The target was the putative N-acetyltransferase YjaB: MNKGDIRRAQVADAPAMARIVSDWEAATDWMPSIYGPEEIADMIREAMPEREMWVAGNPIEGYLSFDPKVNRVGGLYCRKTGAGLGKALMEKAKEGRDFIWLHTHEANEAAQRFYKREGFEEVSRHDGDIHKGLREVRMEWRR

The starting design was a minibinder of 87 residues: SKKVSEETKEQITYLARRMVEYAEENTDDIDESDVEMAKEVASKVSEVSSLGRRLGRELIDALNNKDWKGVLKTIIFLYHLYVKERF

Modelled complex:
């Protein structure tokens, strides 16, 4: 368990963060895997100045991206479930806030269960913007 | 702050849908208006950052060579980067 090892991500962390995403996509049958880790790292670096990004573990085992301008969790990825990393990262998004929201895929039932345990409630579902069969669930958390 | 306008986000989303439709229909008969909109998007994202400039050049190159798979890949990348903001 990462006890005091949650910290703000830095540019040098982008490759490790991207590998977590890439490995997850490769293991997830319903998720299109269009990009390699280098392309994902480019996206992470590009977004980093506008986000609160947190990493957990040493070596890095999870990360969360939060957009404070709209109170959105943009992504939460953990290599291992059941170790408390997801909860610890989510607490960074909740700190100082009374409301946050996210989208997750309808097919990602494990993530939906985790968000419900974290106090999120589903408020709506919708077709994906560009692939209608890749449906999304909007979930909200209120303190 | 490096921002893409809401109009450009709408254009990227529209083009992503159209390019997926073209690919699903297995057609190279791309509407010229979609091609012109893609060129406009390339110009706008080139102003955002060094990554945006690289992607804008890649999009223009793919369009000029009628590399529709390259256009699709690049437009989808722009969608995830600037519209969906997945990361």
């Amino acid at each position: 368990m990462n006890k005091g090892d949650i910290r703000r991500a830095q540019v040098a962390d982008a490759p490790a963060m991207a590998r977590i995403v890439s490995d997850w996509e490769a293991a997830t049958d319903w998720m299109p895997s269009i990009y390699g880790p280098e392309e994902i790292a480019d996206m992470i670096r590009e977004a980093m100045p506008e986000r609160e990004m947190w990493v957990a573990g040493n070596p890095i085992e999870g990360y969360l991206s939060f957009d404070p301008k709209v109170n959105r969790v943009g992504g939460l990825y953990c290599r291992k479930t059941g170790a408390g990393l997801g909860k610890a990262l989510m607490e960074k998004a909740k700190e100082g806030r009374d409301f946050i929201w996210l989208h997750t895929h309808e097919a990602n039932e494990a993530a939906q269960r985790f968000y419900k345990r974290e106090g999120f409630e589903e408020v709506s579902r919708h077709d994906g913007d560009i692939h209608k069969g890749l449906r999304e669930v909007r979930m909200e958390w209120r303190r | 702050s490096k921002k893409v306008s809401e109009e450009t986000k709408e254009q990227i989303t529209y083009l992503a849908r159209r390019m997926v439709e073209y690919a699903e229909e297995n057609t190279d008969d791309i509407d010229e208006s979609d091609v012109e909109m893609a060129k406009e998007v390339a110009s706008k994202v080139s102003e955002v950052s060094s990554l945006g400039r690289r992607l804008g050049r890649e999009l223009i190159d793919a369009l000029n060579n009628k590399d529709w798979k390259g256009v699709l890949k690049t437009i989808i990348f722009l969608y995830h980067l600037y519209v969906k903001e997945r990361f």

The site centred on a target helix bearing M43, flanked by the acidic E39, D42 and E46. Around it lay target loops carrying I34, Y35 and D129 to H131, and the basic pair R51 and R72. The binder laid its fourth helix across this surface, supported by its first and third helices, while its tail, residues 85 to 87, reached the basic pair and a nonpolar patch.

All structures and outcomes described here are computed predictions, plausible but not verified by measurement. Each candidate was compared with the baseline, the best design up to that point.

## Candidate 1: A16K + E85R

In the binder's first helix, A16 rested against target I130, while in its tail E85 formed salt bridges with target R51 and R72. The pair was predicted to be tolerated, leaving the baseline unchanged. K16 added a hydrogen bond to the backbone of target D129, and R85 paired with target E50 but lay near the like-charged R51. Gains and losses may have cancelled.

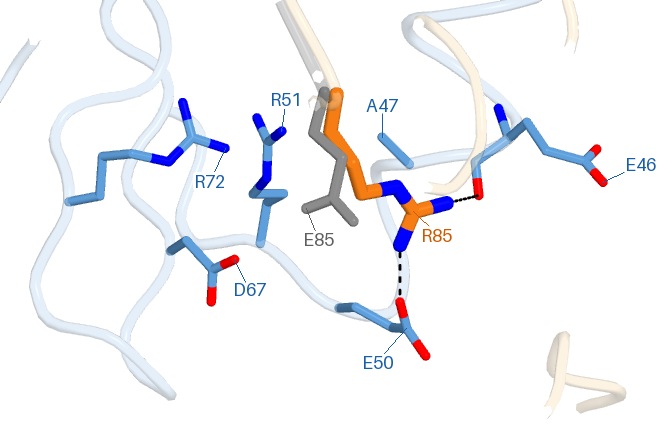
E85R near target E50, R51 and R72, with the old side chain gray, the new one orange and target residues blue. In every panel, a dashed line is a polar contact in that particular model; the text follows the consensus of the predictions, so the two can differ.

## Candidate 2: E85S + R86P

Two tail charges were removed: E85, which faced the target's basic pair, and R86, which paired with target E25. The prediction was that both could go with little effect, and the baseline stood. S85 kept a backbone hydrogen bond to target R72, and P86 made one to target Y77. These tail salt bridges apparently offered little net benefit, as is common for charges exposed to water.

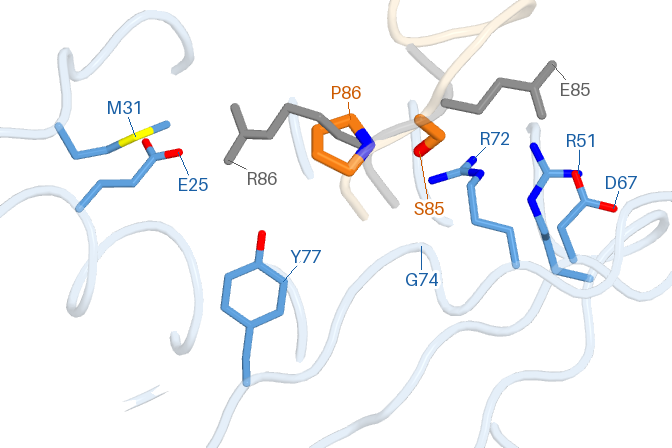
E85S + R86P with target E25, R51, R72 and Y77.

## Candidate 3: K3S + F77Y

Binder K3 only grazed target K69, whereas F77, in the fourth helix, lay against target Y35, E39 and M43. This candidate was predicted to be tolerated and was not adopted. S3 made no lasting contact. The tyrosine preserved the ring's packing and added a hydrogen bond to the backbone of target E39, perhaps offset by the loss of binder Y82's bond to target E46.

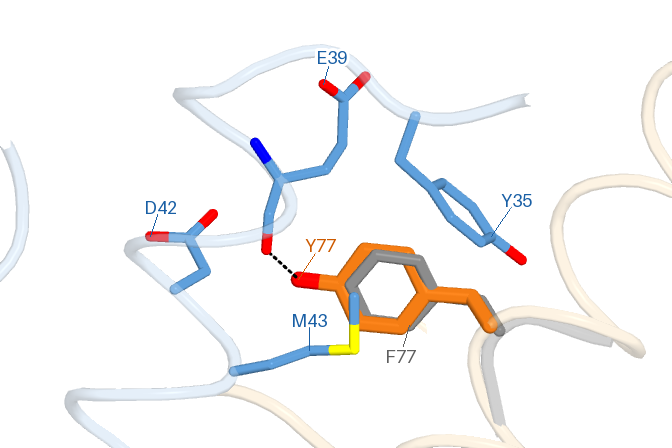
F77Y among target Y35, E39, D42 and M43.

## Candidate 4: F77Y + H80M

The same tyrosine was combined with a mutation one helical turn away, where H80 hydrogen-bonded to target Y35 and touched both it and M43. The predicted effect was neutral, so the baseline remained. M80 retained only the contact with target M43, but binder K73 and I76 now leaned on target Y35, possibly compensating.

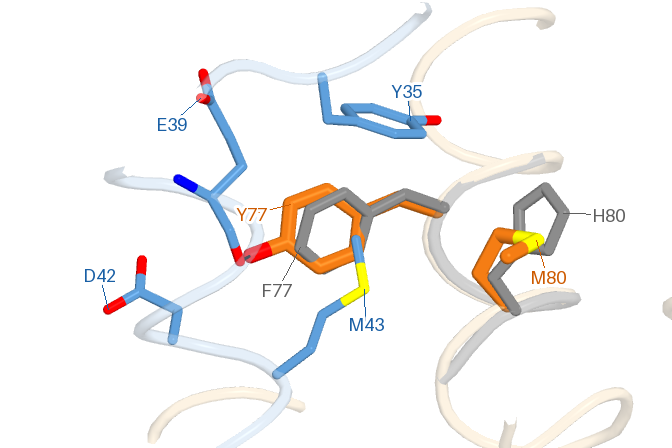
F77Y + H80M beside target Y35, E39 and M43.

## Candidate 5: K73S + Y79I

On the fourth helix, K73 formed a salt bridge with target E39, and Y79 lay against target D129 and I130, hydrogen-bonding to the aspartate. Replacing both was predicted to be damaging. S73 had no stable partner, I79 reached only target I130, and binder A16 and R17 lost their contacts with the same loop. A looser hold on that loop was a plausible cause, although the mutations were not separated.

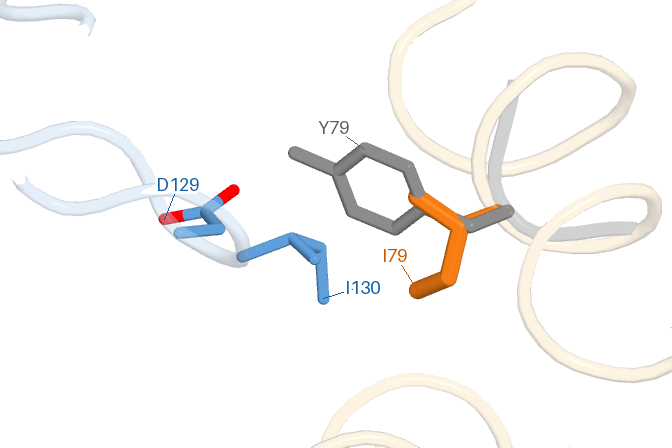
Y79I next to target D129 and I130.

## Candidate 6: E24Y + K73L

Binder E24, in the first helix, had no regular target contact, while K73 paired with target E39. These mutations were predicted to be tolerated, without displacing the baseline. Neither new side chain engaged the target, though binder R17 gained a salt bridge with target D129. The lysine thus seemed dispensable, which pointed toward Y79I as the costlier part of candidate 5.

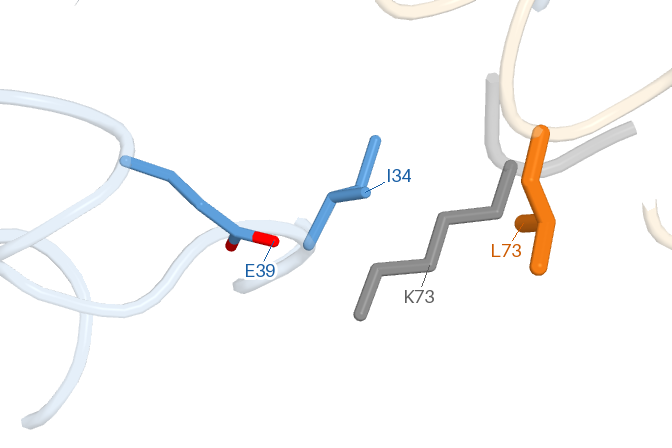
K73L with target I34 and E39.

## Candidate 7: R54G + F87D

In the third helix, R54 paired with target D42, and the terminal F87 nestled among target V21, I40, M43 and I44. The combination was predicted to be damaging. G54 lost the salt bridge, and D87 left the nonpolar patch to bond with target R51, Y63 and S65. These polar contacts may not have repaid the lost burial, and glycine could also have weakened the helix.

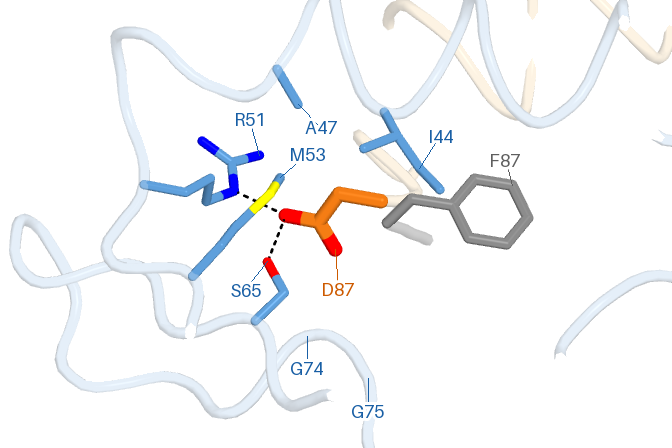
F87D amid target I44, A47, R51, M53 and S65.

## Candidate 8: F77Y + E85G

The ring facing target Y35, E39 and M43 again became tyrosine, while E85 gave up the side chain that bridged target R51 and R72. No appreciable change was predicted, and the baseline was retained. G85 hydrogen-bonded to both arginines through backbone interactions, again suggesting that the glutamate was unnecessary.

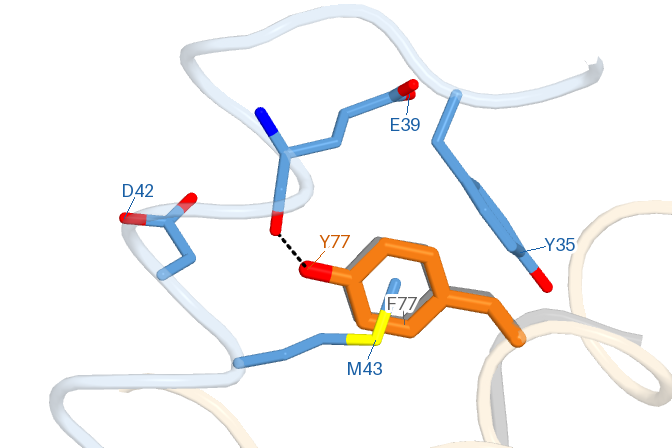
F77Y alongside target Y35, E39 and M43.

## Candidate 9: L51N + K84A

Binder L51, in the third helix, lay across target D42 and E46, and K84, ending the fourth, paired with target E136. A severely damaging effect was predicted. N51 hydrogen-bonded to target E46 but no longer covered D42, A84 merely brushed target R72, and binder H80 lost its bond to target Y35. Either the leucine's packing or the lysine's charge, or both, probably mattered greatly.

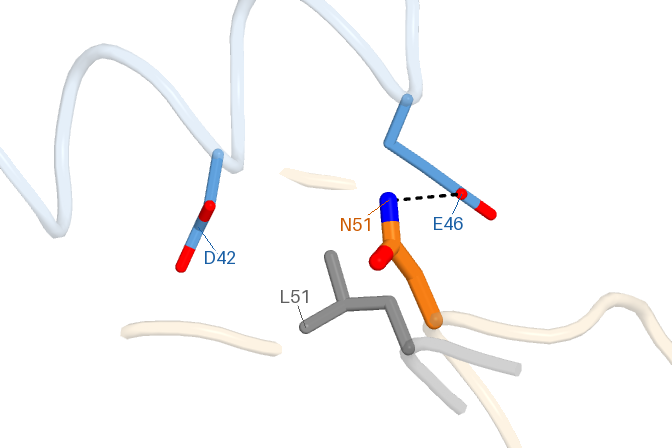
L51N opposite target D42 and E46.

## Candidate 10: E85D + F87E

The acid facing target R51 and R72 was shortened, and the phenylalanine on the nonpolar patch became glutamate. This was predicted to be damaging. Both new side chains formed salt bridges with both arginines, but E87 abandoned target V21, I40, M43 and I44. As in candidate 7, charge pairing seemed a poor substitute for hydrophobic contact.

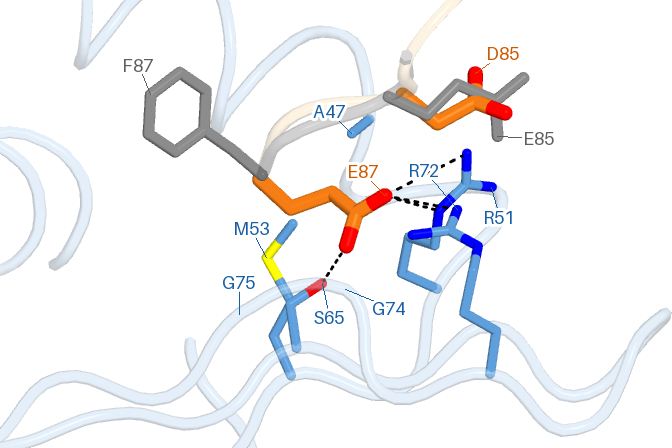
E85D + F87E with target R51, M53, S65 and R72.

## Candidate 11: F77Y + H80D

Binder F77 and H80 both touched target Y35 and M43, with the histidine hydrogen-bonded to Y35. Mutating them together was predicted to be advantageous, and this became the baseline. Binder Y77 bonded to the backbone of target E39, while D80 kept the bond to target Y35 and released M43. Since F77Y had been neutral in three other pairings, the aspartate probably made the difference. A carboxylate may accept a tyrosine's hydrogen bond better than histidine does, though the contacts alone did not establish this.

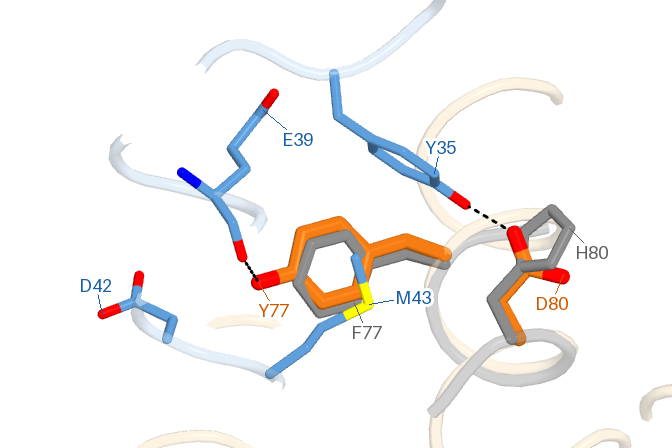
F77Y + H80D facing target Y35, E39 and M43.

## Candidate 12: Y77F + L81H

Binder Y77 lost the hydroxyl that reached the backbone of target E39, and L81, lying against target M43 and E46, became histidine. The exchange was predicted to be tolerated, so candidate 11 remained the baseline. F77 still touched target E39 and M43, and H81 kept the leucine's partners while hydrogen-bonding to E46. Either the hydroxyl mattered little or the new bond made up for it.

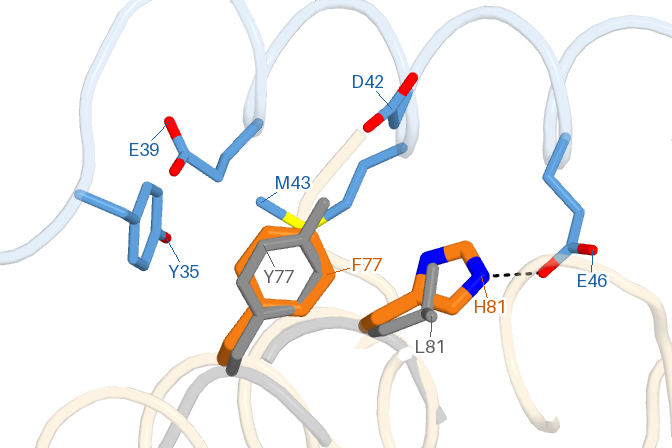
Y77F + L81H with target Y35, E39, M43 and E46.

## Candidate 13: D80Q + F87A

In the baseline, D80 hydrogen-bonded to target Y35 and F87 covered the nonpolar patch. Their replacement was predicted to be strongly damaging. Q80 scarcely reached target Y35 or M43, and A87 kept target M43 and I44 but lost V21 and I40. Weakening two attachments at once could explain the decline, but this candidate alone could not apportion it.

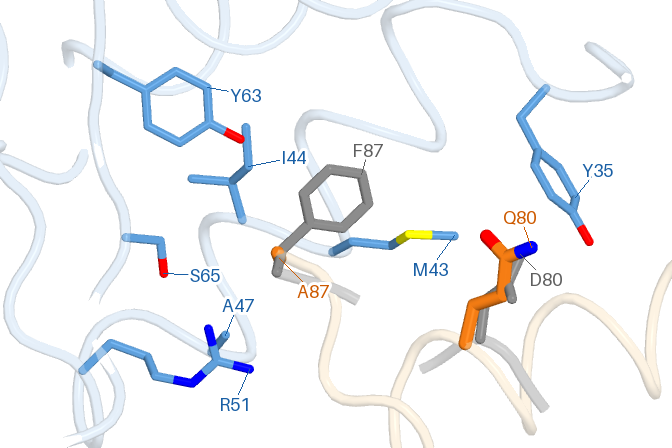
D80Q + F87A near target Y35, M43, I44 and S65.

## Candidate 14: E85L + F87A

The same truncation of F87 was joined to a mutation of E85, then salt-bridged to target R51. Together they were predicted to be tolerated, and the baseline held. A87 again touched target M43 and I44, and L85 made backbone hydrogen bonds to target R51 and R72. This implicated D80Q in the previous loss, unless L85 was compensating here. A small nonpolar residue could apparently serve at position 87.

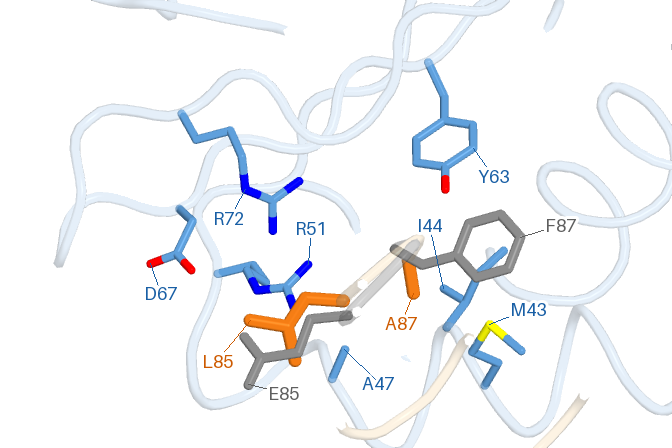
E85L + F87A with target M43, I44, R51 and R72.

## Candidate 15: Y77D + E85D

Aspartate replaced both binder Y77, which lay against target Y35, E39 and M43, and E85, the partner of target R51. The result was predicted to be highly damaging. D77 hydrogen-bonded to target Y35 but surrendered much of the ring's packing and set a negative charge beside target E39, the likeliest cause. D85 bridged both target arginines yet stayed near the acidic D67, and a cost from it could not be excluded.

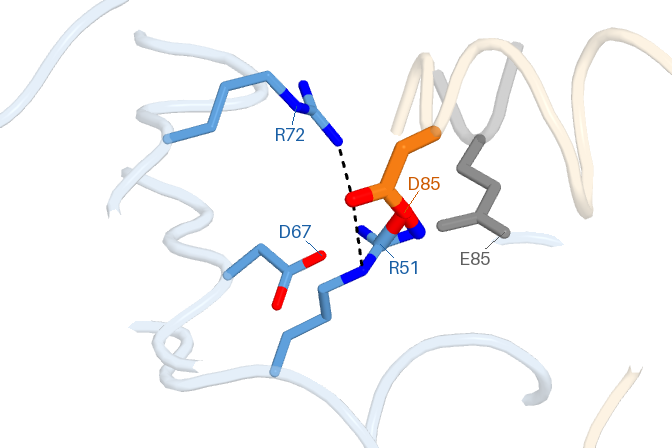
E85D among target R51, D67 and R72.

## Candidate 16: I76M + E85K

In the baseline's fourth helix, I76 made only a backbone hydrogen bond to target Y35, while E85 paired with target R51 close to D67. These mutations were predicted to be advantageous and were kept. M76 retained the bond and touched target I34 and I130, spanning two loops. K85 lay along target R51 and kept the backbone bond to R72. Methionine's longer reach, relief of repulsion from target D67, or both may have helped, although removing the acid at position 85 had brought no gain in earlier pairings.

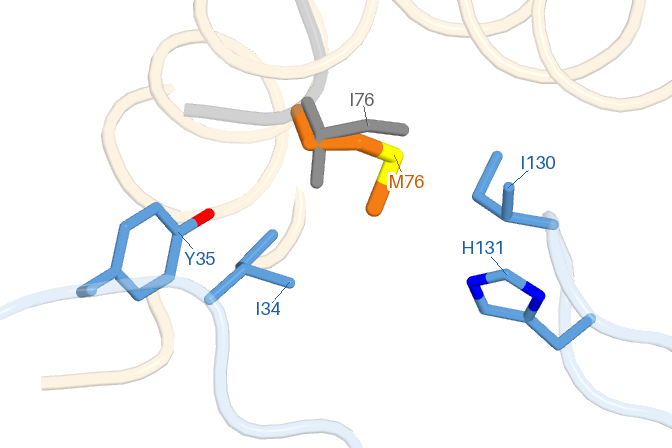
I76M with target I34, Y35, I130 and H131.

## What the target favored

The best design was candidate 16, which carried I76M + F77Y + H80D + E85K and was predicted to be far better than the start, with a confidently modelled interface: SKKVSEETKEQITYLARRMVEYAEENTDDIDESDVEMAKEVASKVSEVSSLGRRLGRELIDALNNKDWKGVLKTIMYLYDLYVKKRF

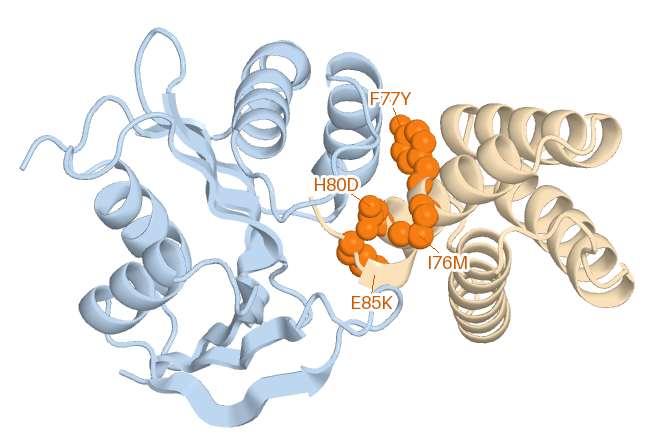
The final complex, with the target pale blue, the binder pale orange and the side chains that differ from the start as orange spheres.

The predictions favored an interface carried by the binder's fourth helix: a long nonpolar side chain at 76 reaching target I34 and I130, an aromatic ring at 77 against target E39 and M43, and aspartate at 80 bonded to target Y35. They also supported keeping binder Y79, L51, K84 and perhaps R54, although each was changed only alongside another residue. In the tail, they favored a nonpolar residue at 87, while position 85 accepted varied side chains, with lysine in the best design.

The choices to avoid were aspartate at 77, an acid at 87 and probably glutamine at 80; aspartate at 85 also appeared only in damaging pairs. Overall, the predictions favored preserving nonpolar packing and well-placed hydrogen bonds over adding salt bridges to the target's arginines.